Client: The target is a HEPN domain protein from Lachnospiraceae: MDKEMQELLKYRFDRAVETLEVAKELYASGKFRDSNNRSYYAAFYAIKAIYTIRGLDFKKHKTLLANFNKEYVATEIFPREIGRKISTLALIREQSDYNDFYMASKQESQQQVEIAEELITLVREYLNKEGYIV

The starting nanobody is: EVQLVESGGGLVQPGRSLTLSCAASGFTSSIRFRTWYRQAPGKQRELVAFILGENIYYADSVKGRFTISRDNAKNSIYLQMNSLRPEDTALYYCAAKHLGFGSFLGEYDYWGQGTQVTVSS

Backbone model:
Amino acid sequence: MDKEMQELLKYRFDRAVETLEVAKELYASGKFRDSNNRSYYAAFYAIKAIYTIRGLDFKKHKTLLANFNKEYVATEIFPREIGRKISTLALIREQSDYNDFYMASKQESQQQVEIAEELITLVREYLNKEGYIV
Amino acid sequence: EVQLVESGGGLVQPGRSLTLSCAASGFTSSIRFRTWYRQAPGKQRELVAFILGENIYYADSVKGRFTISRDNAKNSIYLQMNSLRPEDTALYYCAAKHLGFGSFLGEYDYWGQGTQVTVSS
């Protein structure tokens, strides 16, 4: 295993985990819009970590998510339902960031944190199964 | 055990600056989530800022005026408070917690005693 690849992968995966912890703290503090933003980015960084082992770095969010859905969700490498959950994360983040009238609720933000945590858990399991230490 | 000690509070005029410090001692290697809170008389305690790795957060009321920073060599975090206003008057606490995968709680493992900041003419 390439030592530099393992270090880069660990760094990117840890970024996802740390972002999830931020989402949890924001949720606990009642900052629901901010929590929704961090839940989405936690998921985004987790998916980016997968592409690190293939040497790919998609800069556009839509491209990353579309490729992940096509290559990992539609193929059932990841559970099919995770694709819909990721789409929900993206929608809720967009509403929370850009819709001034959007009312982010406690229950909604809790759901986004849970989805992000579920995805990160699945990504960890996948990377470990592929022989990476994360 | 970890101990957190705040310092740097005081009485200042509006528009002035203060730097708060929070030094950690004891077994500190695993406390990476570091936070500043404040509580004004008769109000609920509110989140001011936190730092975790590259992640930094500021409450809207202080964004652009306050800066959180960390010095790992001194096991300390700082809060640089510029353009202070009377509404910044509060008891300022630092807090720290271990990371907990699968936990939602904002419960912090360690709290300091607080340092008073008073902004008055």

How does it sit?

Consultant: Every structure and outcome here is computed rather than measured. The nanobody lies across a mostly helical, glutamate-rich face. Numbering each chain sequentially, its R32 forms a salt bridge with target E18, while its Y37 and Y108 hydrogen-bond to target E25. CDR2 covers target V22 and L26, and CDR3 reaches target E117 and I120.

Client: Does the binder edit N55->Q damage the interface?

Consultant: No, predicted binding improves. In CDR2, N55 rests against target V22. Glutamine keeps that contact and adds a hydrogen bond to target T19, probably through its longer reach. This candidate becomes the current lead.

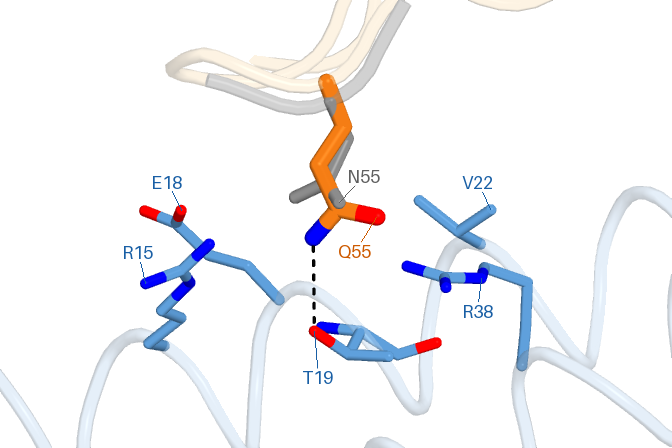
N55->Q near target T19, V22 and R38, with the old side chain gray, the new orange and target residues blue. Here and below, any dashes link polar atoms that lie close in one sampled model; the discussion ignores those that don't recur across predictions.

Client: What is your verdict on R32->K + F33->H?

Consultant: Very unfavourable; predicted binding drops sharply. In CDR1, R32 pairs with target E18 and F33 lies against target E25. The candidate has no reliable pose, so the loss cannot be traced to either edit.

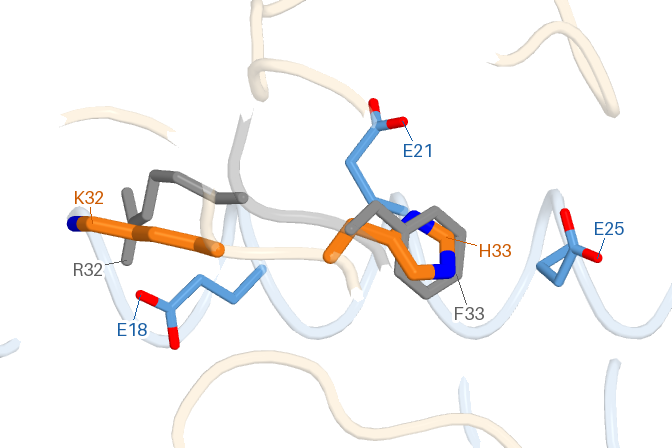
R32->K + F33->H near target E18, E21 and E25.

Client: With G53->S + L99->V, would the binder hold more firmly?

Consultant: Yes, far more firmly in the model. G53 in CDR2 only grazes target E18, whereas serine hydrogen-bonds to it. In CDR3, the shorter valine shifts packing from target E21 to E18. Binder F33 gains target V22, and several CDR3 contacts rearrange or disappear. Neither edit is isolated, and both enter the current lead.

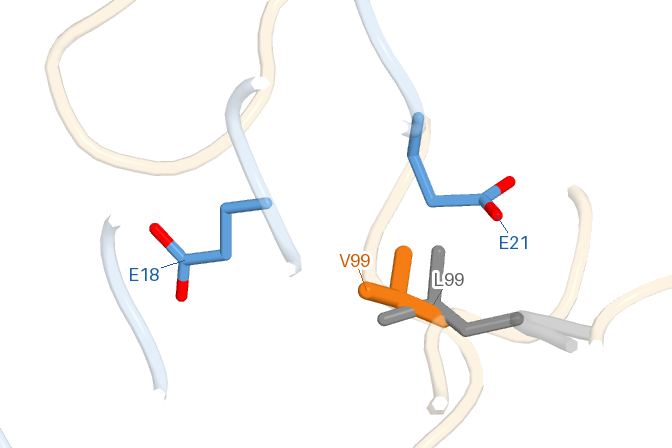
L99->V near target E18 and E21.

Client: Does the Y57->L candidate bind more tightly than the current lead?

Consultant: No, predicted binding is much weaker, with no dependable pose. Y57 in CDR2 spans target L26, K31 and D34, a patch leucine may be too small to cover.

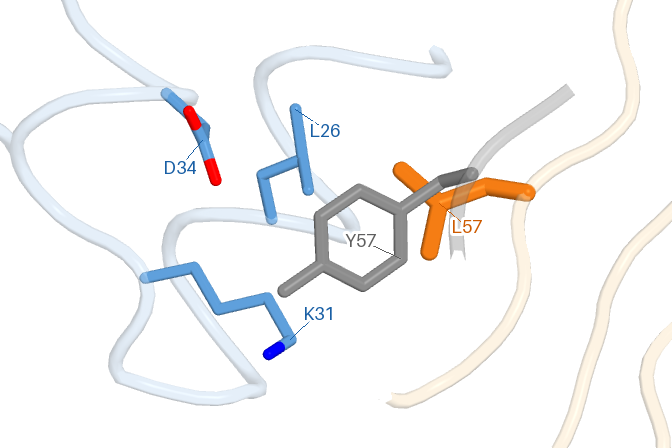
Y57->L near target L26, K31 and D34.

Client: Stronger or weaker for Q55->N + F101->L?

Consultant: Neither; predicted binding is about equal. Asparagine loses hydrogen bonds to target T19 and R38. In CDR3, leucine keeps target V17, I120 and R124 but loses T121. New polar contacts from binder K97, G102 and S103 may compensate. The current lead stays.

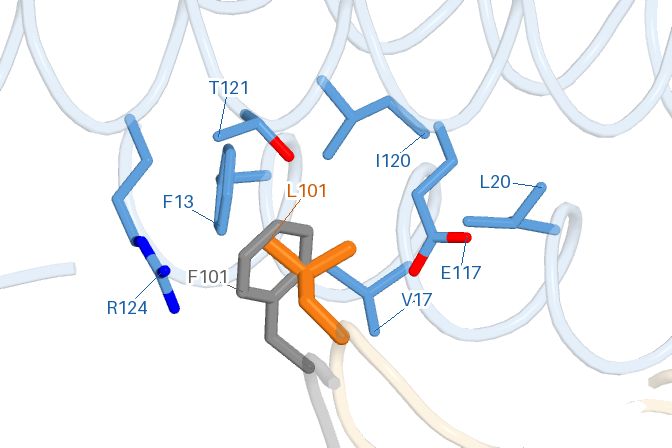
F101->L near target V17, I120, T121 and R124.

Client: Does F33->K + S53->K harm the interface?

Consultant: Yes, predicted binding suffers badly. Binder F33 lies over target E21, V22 and E25, and binder S53 hydrogen-bonds to target E18. Lysines might seem suited to these acids, but the candidate cannot be placed confidently, suggesting that charge does not replace fit.

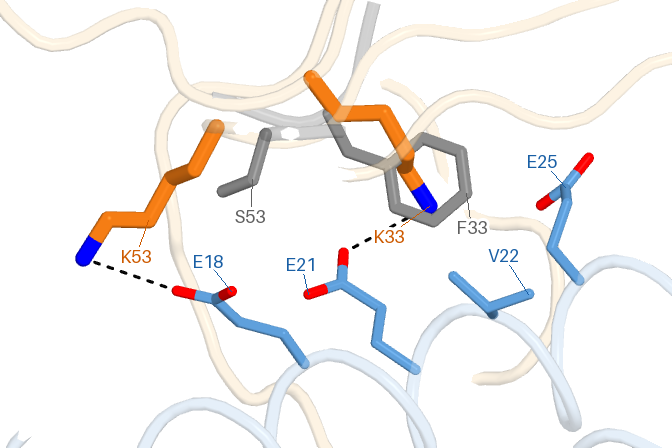
F33->K + S53->K near target E18, E21, V22 and E25.

Client: How do you judge F33->Q alone?

Consultant: Very unfavourable; computed binding falls steeply, and the pose is uncertain. A flexible, polar glutamine probably cannot replace the ring's broad packing over target E21, V22 and E25.

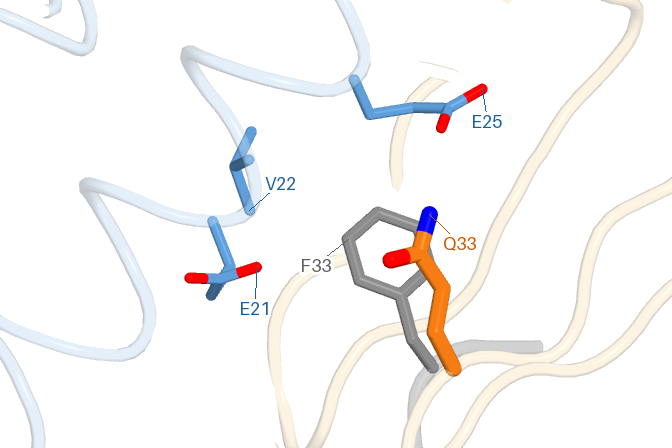
F33->Q near target E21, V22 and E25.

Client: Would R32->Y + L105->Q give a firmer hold?

Consultant: No, a much looser one is predicted. Binder R32's salt bridge to target E18 goes, as does the packing of CDR3's L105 against target K24 and Y27. Neither replacement finds a lasting contact, so lost charge, lost hydrophobic packing or both could be responsible.

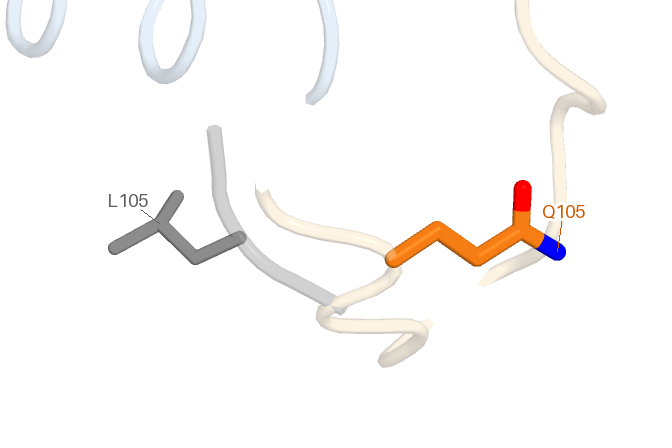
L105->Q, with the old binder laid onto the new pose and no target residue close enough to draw.

Client: Does G100->V + F101->T tighten binding?

Consultant: No, modelled binding is far weaker. In CDR3, G100 skims target V17 and E21, while F101 nestles among target V17, I120, T121 and R124. Neither replacement stays in contact, and binder R32 and F33 lose contacts too. Binder Y57 gains a hydrogen bond to target D34, but binder D60 approaches that same acid, possibly causing repulsion.

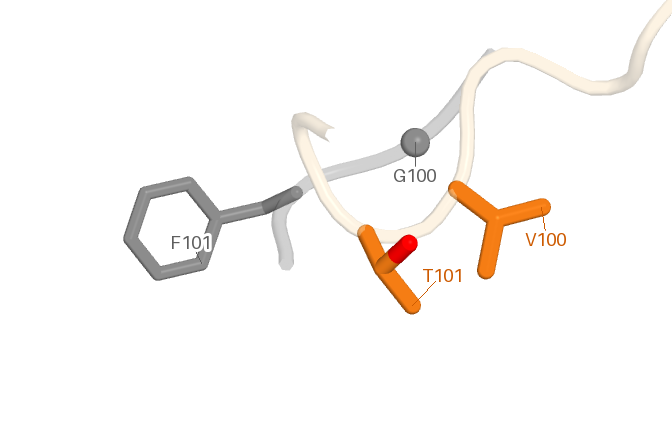
G100->V + F101->T, with the old binder laid onto the new pose and no target residue within drawing range.

Client: Is binding stronger or weaker with F33->Y?

Consultant: Much weaker, by prediction, with no trustworthy pose. Tyrosine adds only a hydroxyl to the ring facing target E21, V22 and E25, so this spot may lack room for it or penalize its burial.

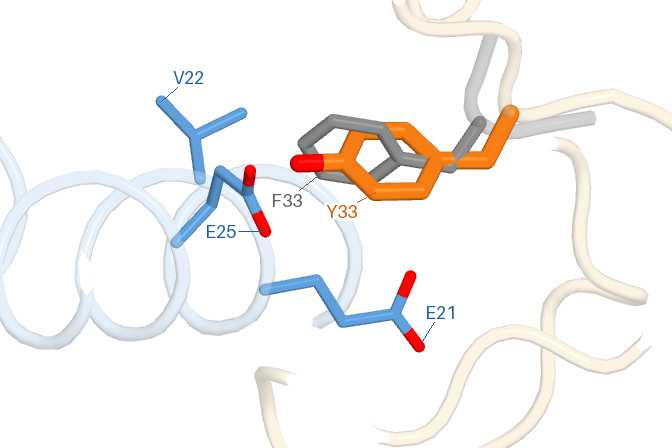
F33->Y near target E21, V22 and E25.

Client: Does L52->R + F101->V damage the interface?

Consultant: Yes, predicted binding suffers greatly. In CDR2, L52 touches target E18; arginine keeps that, adding target V22 and salt bridges to target E18 and E21. However, binder R32 loses its own bridge, and V101 has no stable contact, perhaps being too short. Extra salt bridges need not improve a design.

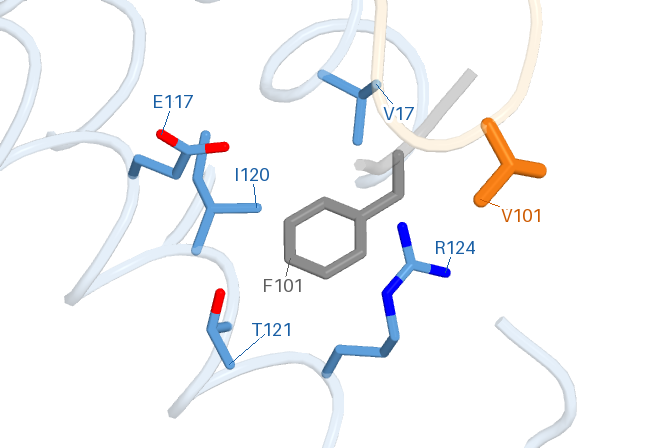
F101->V near target V17, I120, T121 and R124.

Client: What verdict does F50->W + Y108->F get?

Consultant: Very unfavourable; expected binding plunges, leaving no convincing pose. F50 in CDR2 sits on target V22, E25 and L26, and Y108 in CDR3 hydrogen-bonds to target E25. Tryptophan may be too bulky, but the two effects are not separated.

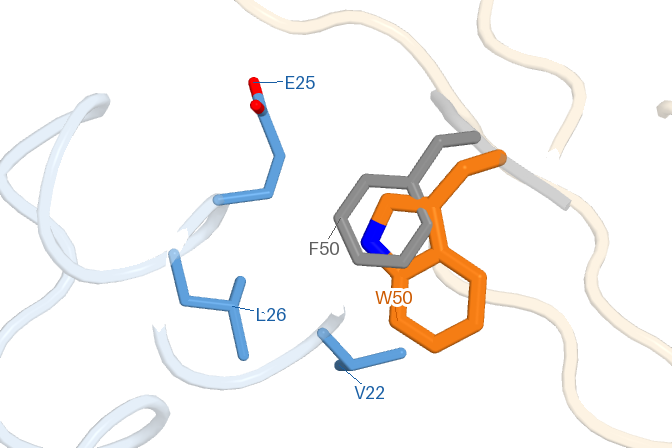
F50->W near target V22, E25 and L26.

Client: Would the binder hold more firmly with F101->L + Y108->T?

Consultant: Yes, more firmly in the prediction. Leucine retains target V17, I120 and R124, while threonine gives up tyrosine's contacts with target E25. Binder G102 and S103 gain hydrogen bonds to target E117 and K24 respectively, and binder R32 adds packing against target E18. CDR3 may settle better, though neither edit earns sole credit. This becomes the current lead.

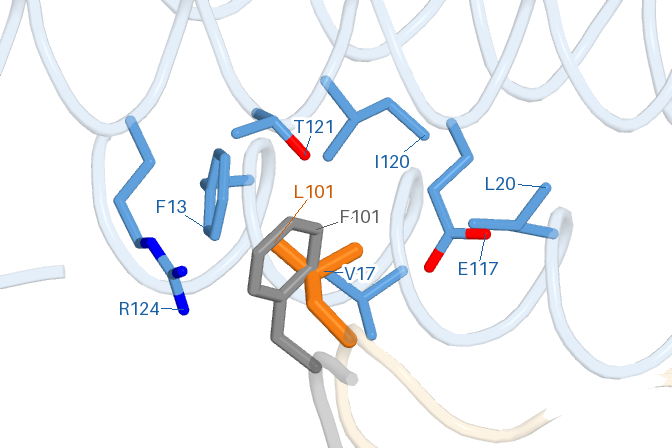
F101->L near target V17, E117, I120 and R124.

Client: Does the F104->S + L105->F candidate bind more tightly than that?

Consultant: No, predicted binding is essentially unchanged. CDR3 position 104 has no persistent contact either way, and F105 covers target K24, Y27, Q110 and V113 just as leucine does. The current lead stays.

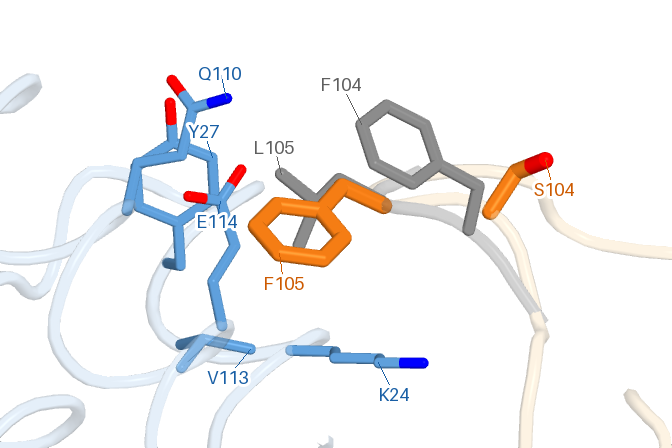
F104->S + L105->F near target K24, Y27, Q110 and V113.

Client: Which word fits K97->G + L105->F: stronger or weaker?

Consultant: Weaker, as modelled. Glycine removes the salt bridge from CDR3's K97 to target E25, and binder F105 here misses target Q110. Since L105->F is tolerated in the previous candidate, losing the lysine is the likelier cause.

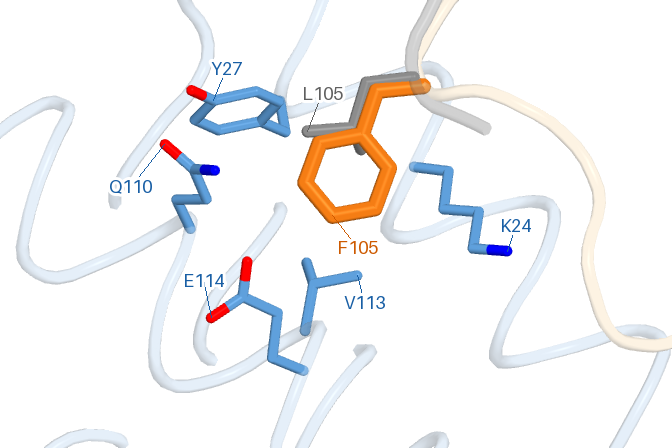
L105->F near target K24, Y27, Q110 and V113.

Client: Does R32->N + S103->R hurt the interface?

Consultant: No, binding is predicted to hold. Asparagine loses the salt bridge and packing with target E18. In CDR3, arginine replaces serine's hydrogen bond to target E21 with a salt bridge, keeping only the backbone bond to target K24. One bridge may offset the other, and the current lead stays.

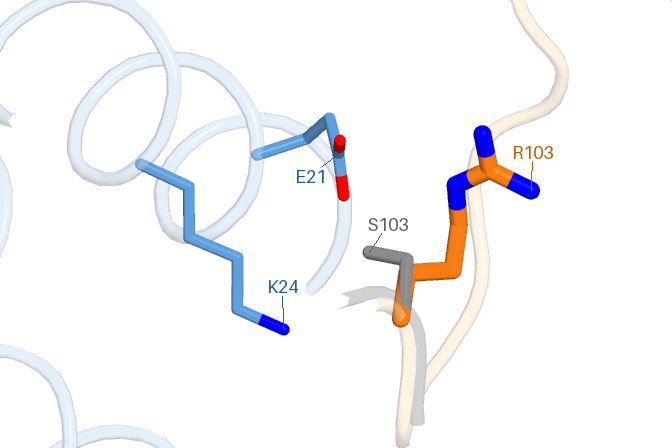
S103->R near target E21 and K24.

Client: Which design is best overall?

Consultant: The one carrying G53->S + N55->Q + L99->V + F101->L + Y108->T, with a confidently modelled interface and far better predicted binding than the start: EVQLVESGGGLVQPGRSLTLSCAASGFTSSIRFRTWYRQAPGKQRELVAFILSEQIYYADSVKGRFTISRDNAKNSIYLQMNSLRPEDTALYYCAAKHVGLGSFLGETDYWGQGTQVTVSS

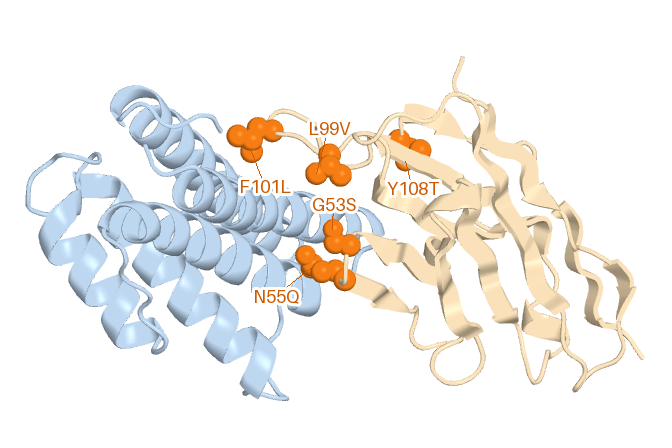
The whole final complex, with the target pale blue, the binder pale orange and side chains differing from the start as orange spheres.

Client: What does this target want from a binder?

Consultant: The predictions favour aromatic packing from binder F33, F50 and Y57 around target V22, E25 and L26. Polar partners surround it: binder R32 and S53 for target E18, binder Q55 for target T19 and R38, and binder Y37 and K97 for target E25. In CDR3, they favour valine at 99 and leucine or phenylalanine at 101 and 105, while 104 and 108 need not be aromatic.

They argue most directly against glutamine or even tyrosine at binder position 33, and leucine at 57. Paired edits also caution against tryptophan at 50, glycine at 97, short side chains at 101, glutamine at 105, and adding positive charge merely because the target face is acidic.